# A nanobody against a Sphingomonas RelE/ParE family toxin

The target is a RelE/ParE family toxin from a type II toxin-antitoxin system of Sphingomonas. The site spans its N-terminal strand and adjoining helices, where acidic side chains lie alongside a hydrophobic patch.

Target sequence: MAEYRLTPRAQRDLDGVFDYTVARWGVAQAMRYTDFIEAACADAAEAPQQAQGCANIRPGYRRRSVEQHVVYFRPTSYGIAVIRILHQRMDATRHL

Starting nanobody: QVQLQESGGGLVQAGGSLRLSCAASGTIFRIISMGWYRQAPGKEREFVATIYRSGYTVYADSVKGRFTISRDNAKNTVYLQMNSLKPEDTAVYYCAVKNRDPRRYGGTEEYWGQGTQVTVSS

Modelled complex:
Amino acid sequence: MAEYRLTPRAQRDLDGVFDYTVARWGVAQAMRYTDFIEAACADAAEAPQQAQGCANIRPGYRRRSVEQHVVYFRPTSYGIAVIRILHQRMDATRHL
Amino acid sequence: QVQLQESGGGLVQAGGSLRLSCAASGTIFRIISMGWYRQAPGKEREFVATIYRSGYTVYADSVKGRFTISRDNAKNTVYLQMNSLKPEDTAVYYCAVKNRDPRRYGGTEEYWGQGTQVTVSS
Repeated sequence: MAEYRLTPRAQRDLDGVFDYTVARWGVAQAMRYTDFIEAACADAAEAPQQAQGCANIRPGYRRRSVEQHVVYFRPTSYGIAVIRILHQRMDATRHL
Repeated sequence: QVQLQESGGGLVQAGGSLRLSCAASGTIFRIISMGWYRQAPGKEREFVATIYRSGYTVYADSVKGRFTISRDNAKNTVYLQMNSLKPEDTAVYYCAVKNRDPRRYGGTEEYWGQGTQVTVSS
């Protein structure tokens, strides 16, 4: 079964999403939203090459939109490495 | 499989303190939350406190200001510092952990300890 693994920076991104969501909509919603992001990561790991490429930002990176965020990842032998989880309005060239 | 081991329970006088620990071991991938629940005889299990991976904490109203939850990510251990204990805090305290398996779709796996008795005498 393919795996997704979060880099330390991606883990901090996800923790930030959690905290932001808690502040606005409470802990129950923060758990649901971050679970949804992680489910998208697991789905991407099963077929990494089906995700949109990011050649203009980083060669070899791919992206998957989920709700208000975009998961940036690199395909690996075990599945994917999640590099960043950024809000859809953030400029990826400034944050990758 | 995640195994949970609580410790630190016992008998204490009202106004006293205890510190509970819960260590997680076994097949651990990423623990996203760790928490404590309690159950007094003849009552339903009730929420006490949870700490999330980000450090965000949630407390039941009945323990706010008296209990402090913390975690040591390196040891996969959660602590509950219980101060100003009251007889109504007497219960079996259970550790609960949510573990995220990066090989599975959907939510998280939840694990429970076997409990540790806290008795607060008046």

All structures and outcomes here come from a structure prediction model, and real binding may differ. Each round makes a replacement in the parent, the best design up to that point.

At the start, the nanobody's CDR2 lays Y52 and Y56 over the patch formed by target F18, V22, V27 and M31. CDR1 reaches target Q11 and E38 through R30, while CDR3 stretches from the toxin's N-terminus to the helical surface around its D43.

## CDR2 and CDR3 at the site

Round 1 makes S54A in CDR2, where the serine rests against target D15 and hydrogen bonds to D19. The variant ranks far worse, and the model cannot place it reliably on the toxin. Alanine is essentially serine without the hydroxyl, so the likely cost is the hydrogen bond to the carboxylate.

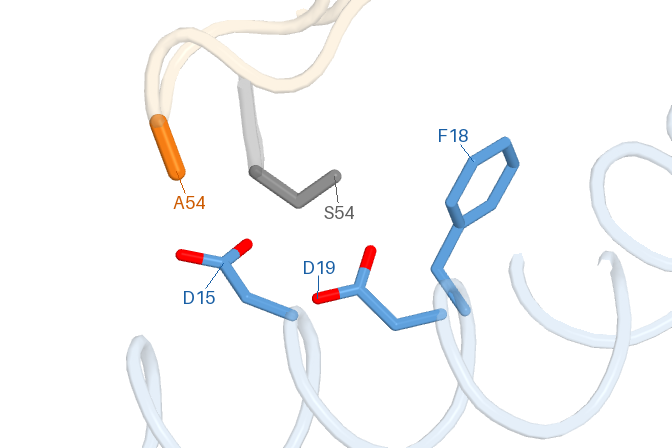
S54A, with the old side chain in gray, the new one in orange, and target D15, F18 and D19 in blue. The close-ups each come from a single predicted structure, whose polar contacts are dashed; the text goes by what most predictions agree on, which may be fewer bonds.

In round 2, P102L replaces a CDR3 proline that lies against target Y4 and shares a main-chain hydrogen bond with it. This is predicted to destabilize the complex. Leucine still touches Y4, but the main-chain bond goes, along with binder R100's hydrogen bond to Y4 and binder R103's contact with target E3. Proline's ring probably holds the loop in a shape that fits the strand.

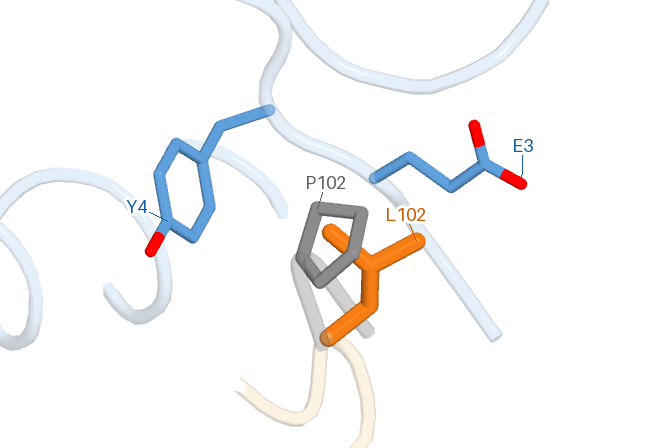
P102L beside target E3 and Y4.

Round 3 tries K98V at the base of CDR3, where the lysine only grazes target M31. The design ranks better and becomes the parent. Valine has no persistent contact with the toxin, so direct contacts do not explain the gain. A short, β-branched residue may support the base of the loop better than a flexible, charged one.

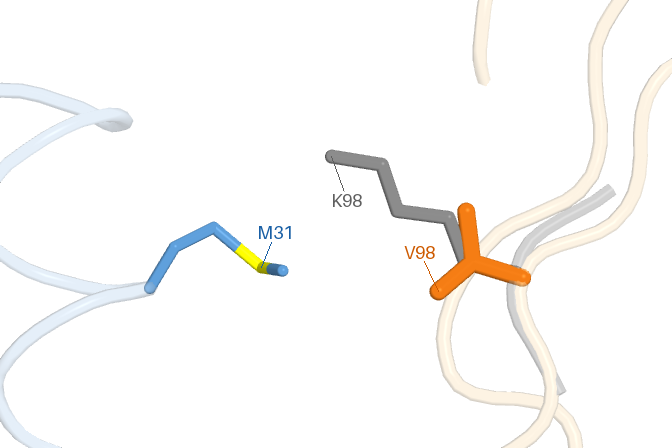
K98V, shown with target M31.

Round 4 is Y105D. This CDR3 tyrosine lies against target A42, D43 and E46 in the starting design, though it has no consistent partner in the current parent. The replacement is predicted to be very harmful, leaving no dependable binding mode. The likeliest cause is repulsion between the new carboxylate and the acidic helix.

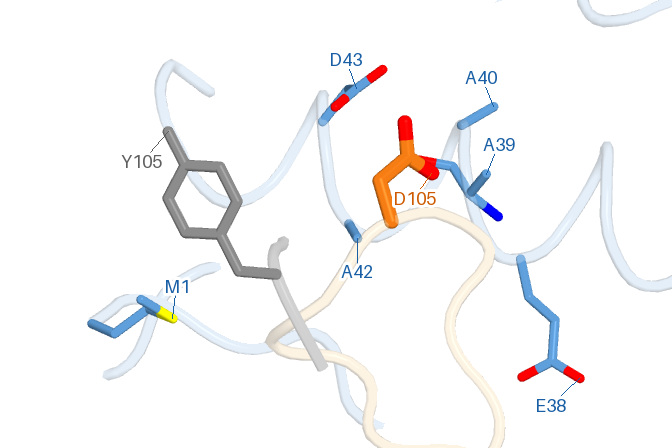
Y105D laid onto the parent's pose, with target residues including E38, A39, A42 and D43.

## Around target E38

Binder R100 hydrogen bonds to target Y4 and lies along E38, forming a salt bridge with it. Round 5 introduces R100N, which ranks far below the parent and has no well-defined position on the target. Asparagine can still donate hydrogen bonds, but it presumably lacks the reach or the charge that this spot calls for.

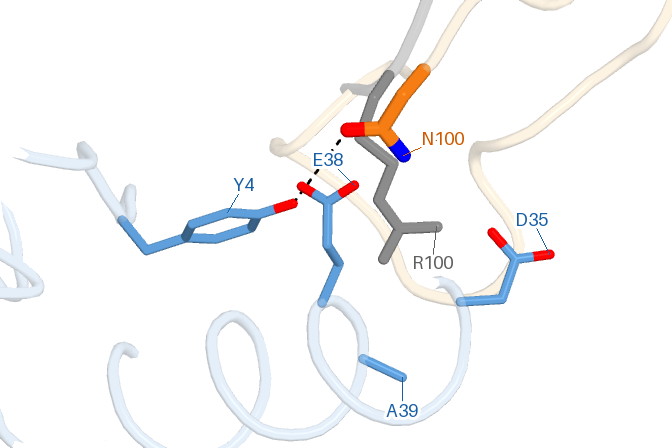
R100N among target Y4, D35, E38 and A39.

Round 6 replaces the same arginine, with the same Y4 and E38 contacts, through R100Q. This is predicted to destabilize the complex severely, and the placement is again uncertain. An extra methylene does not rescue the amide. That points toward the positive charge, although glutamine is also shorter than arginine, so length cannot be excluded.

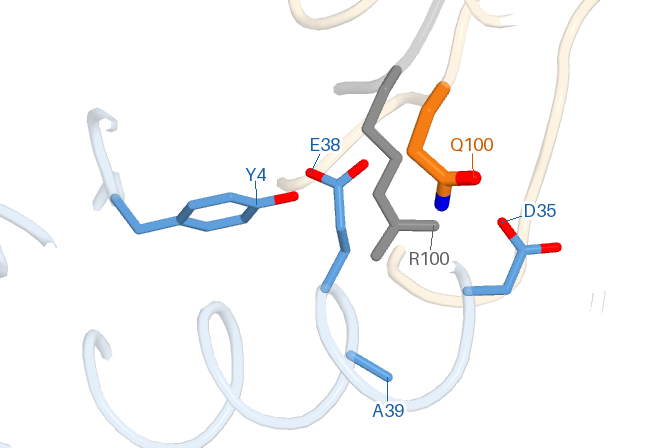
R100Q with target Y4, D35, E38 and A39.

In round 7, R30W replaces the CDR1 arginine that hydrogen bonds to target Q11 and pairs with E38. The result ranks much worse, and no convincing complex emerges. Tryptophan cannot form the salt bridge, and its rigid ring may fit poorly where a flexible chain reaches between polar partners.

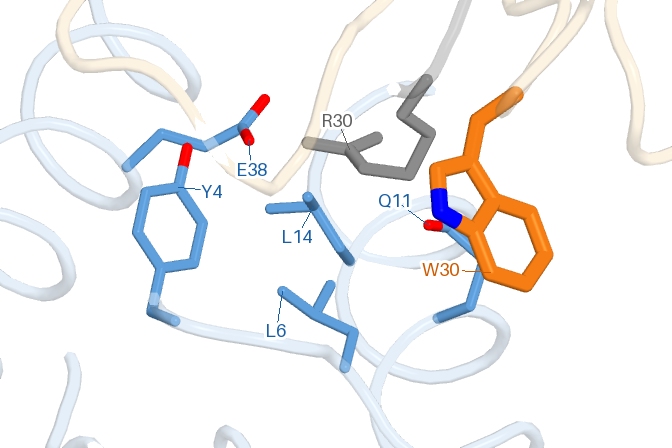
R30W amid target Y4, L6, Q11, L14 and E38.

## The helical face from target E38 to D43

Round 8 makes Y105R, at the tyrosine that has no lasting target contact in the parent. The replacement is predicted to stabilize the complex and is carried forward with K98V. Arginine lies against target A39, A42 and D43 and forms a salt bridge with D43. Its methylenes can cover the small alanines while its tip reaches the acid. A preference for positive charge here would also account for the result with aspartate.

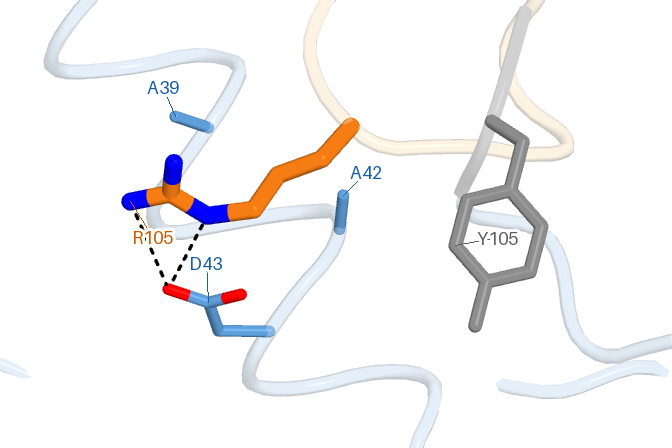
Y105R near target A39, A42 and D43, with the old binder laid onto the new pose.

In this parent, binder R30 keeps its salt bridge to target E38 but not its bond to Q11. Round 9 tests R30L, which is predicted to be strongly harmful and cannot be positioned with confidence. With both an aromatic and an aliphatic side chain faring badly, loss of the charge pair is a better explanation than tryptophan's bulk alone.

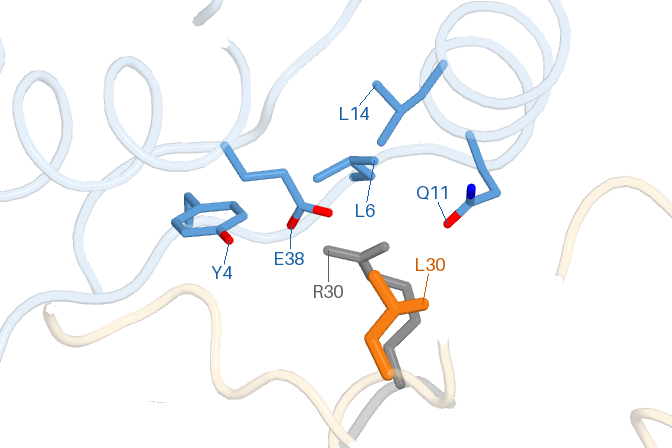
R30L superimposed on the parent's pose, with target Y4, L6, Q11, L14 and E38.

Round 10, R105L, replaces the arginine that covers target A39 and A42 and pairs with D43. The variant ranks worse. Leucine only brushes A42, and elsewhere in the loop binder P102 loses its main-chain bond to target Y4. Hydrophobicity alone seems insufficient here, and the salt bridge may help keep the rest of CDR3 seated.

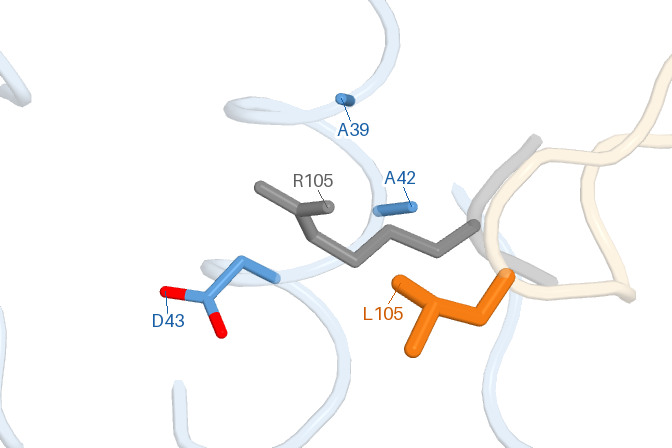
R105L next to target A39, A42 and D43.

## Near the target aromatics F18 and Y4

Round 11 makes Y56N in CDR2, whose tyrosine sits against target F18, V22 and V27. A large destabilization is predicted, with no trustworthy arrangement of the two chains. A small polar amide probably cannot cover this hydrophobic patch as the broad aromatic ring does.

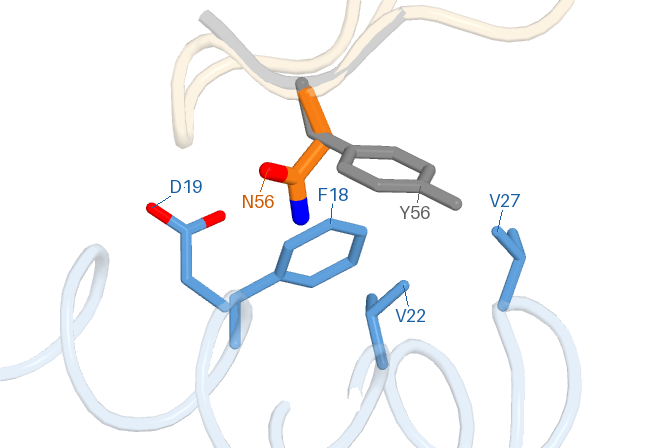
Y56N laid onto the parent's pose, with target F18, D19, V22 and V27.

Round 12 returns to the proline that contacts target Y4 and bonds to its backbone, this time with P102W. It ranks worse than the parent. Tryptophan stays against Y4, but the main-chain bond disappears, as do binder R100's bond to Y4 and binder R105's packing against target A39 and D43. CDR1 gains contacts, F29 with target Y4 and R30 with target Q11 and E38, which evidently do not compensate. As with leucine, a larger side chain seems a poor trade for proline's backbone geometry.

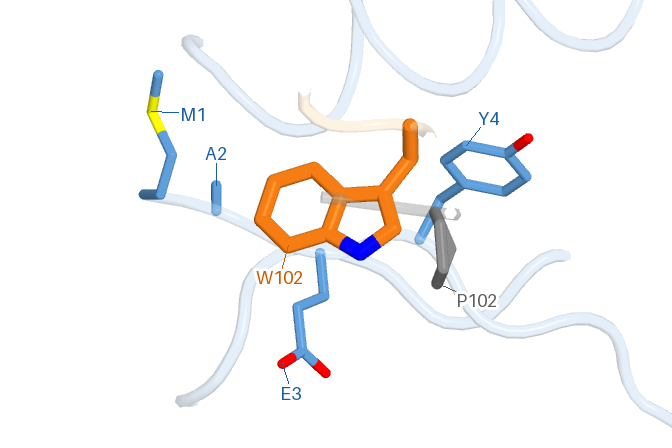
P102W alongside target M1, A2, E3 and Y4.

In round 13, S54N replaces the serine that touches target D15 and hydrogen bonds to D19. This is predicted to be very harmful, and the model finds no reliable fit. Asparagine is polar but larger, and holds its donor farther from the backbone. Together with the alanine result, this suggests that both the small size and the hydroxyl matter.

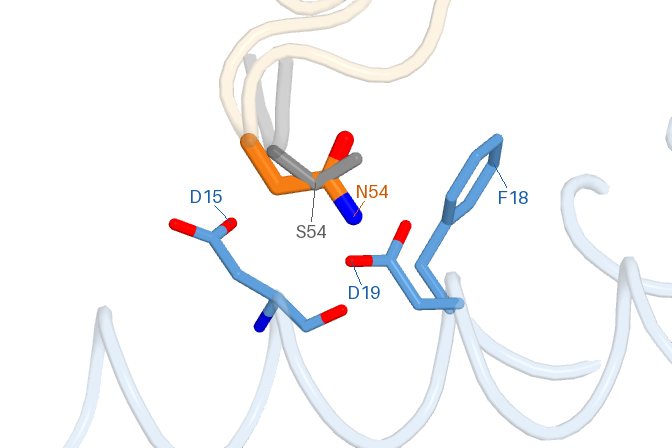
S54N overlaid on the parent's pose, with target D15, F18 and D19.

## The flanks of CDR1 and CDR2

Round 14 tries F29M, at a CDR1 phenylalanine with no regular partner on the toxin. The replacement is predicted to be helpful and joins the parent. Methionine makes no sustained contact either, but other binder residues shift. R30 now lies against target Y4 and regains its hydrogen bond to Q11. R100 meets target D35 while giving up its bond to Y4, and Y56 loses target V27. The benefit may be indirect, through a repacking of CDR1 that seats R30 better.

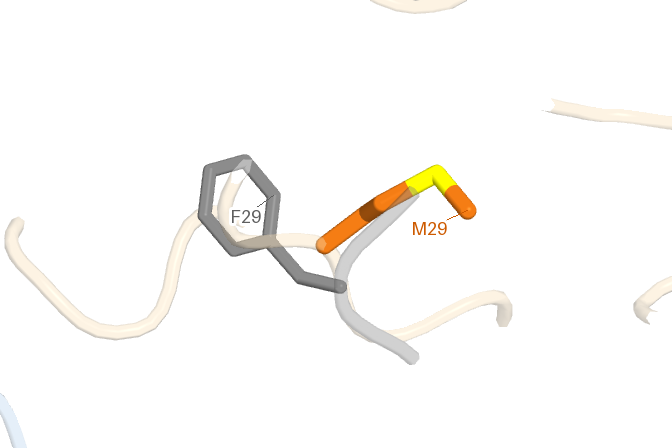
F29M, with no target residue close enough to be drawn.

Round 15 is I28L, at an isoleucine that rests against target E3. The swap is predicted to be harmless, ranking about level with the parent, which keeps its isoleucine. Leucine only skims E3, so close packing there probably contributes little.

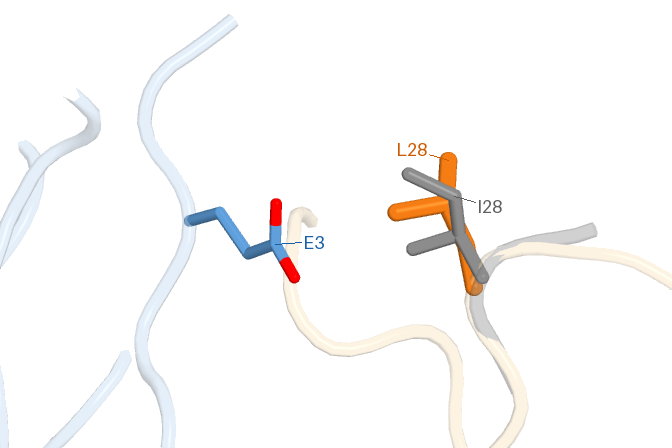
I28L beside target E3.

In round 16, T57I changes a CDR2 threonine that does not consistently touch the toxin. The variant ranks better and becomes the parent. Isoleucine likewise has no stable partner, and binder R100 loses its packing against target D35, so the contacts offer no explanation. An effect on the conformation of CDR2 next to Y56 is possible.

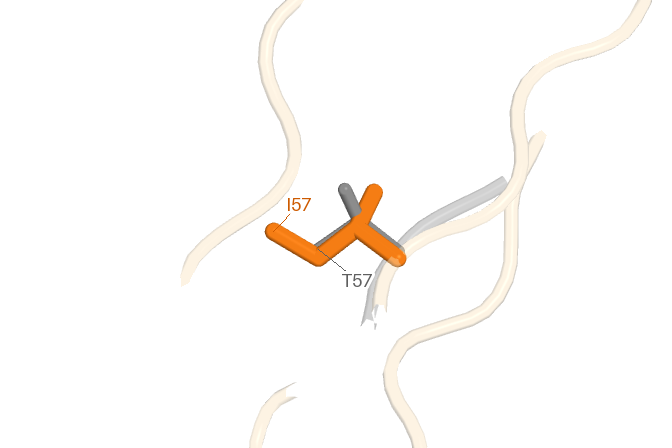
T57I, with no target residue near enough to show.

## The interface as a whole

The best design is F29M/T57I/K98V/Y105R. It ranks far better than the starting nanobody, and its interface is predicted with confidence.

Final sequence: QVQLQESGGGLVQAGGSLRLSCAASGTIMRIISMGWYRQAPGKEREFVATIYRSGYIVYADSVKGRFTISRDNAKNTVYLQMNSLKPEDTAVYYCAVVNRDPRRRGGTEEYWGQGTQVTVSS

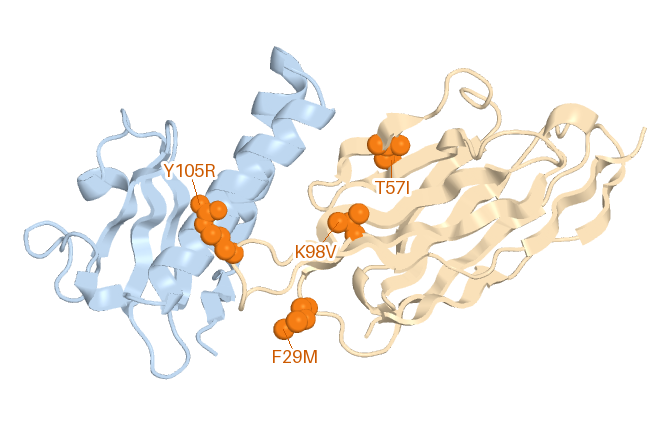
The final complex, with the target in pale blue, the binder in pale orange and the side chains of F29M/T57I/K98V/Y105R as orange spheres.

The predictions favor a binder that meets this toxin's acidic surface with long, positively charged side chains. In the final model, binder R30 pairs with target E38, R100 with target D35, and R105 with target D43. R30 also hydrogen bonds to target Q11 and lies against Y4 and L6. Hydrophobic replacements for the arginines at 30 and 105 are disfavored, as are neutral amides at 100 and an acid at 105.

Over the hydrophobic patch, the predictions favor an aromatic ring at binder position 56, against target F18 and V22, over a small polar group. Binder Y52 and I32 also cover the patch, while R53 meets target Q11 and R103 meets target M1 and E3, though these positions remain untested. Binder position 54 is best left as serine, whose compact hydroxyl reaches target D19. Position 102 favors proline, since the larger hydrophobic residues tried there lose the main-chain bond to target Y4.

Away from the direct contacts, the predictions favor methionine at 29, isoleucine at 57 and valine at 98, nonpolar residues that may help the loops present their contacting side chains to the toxin.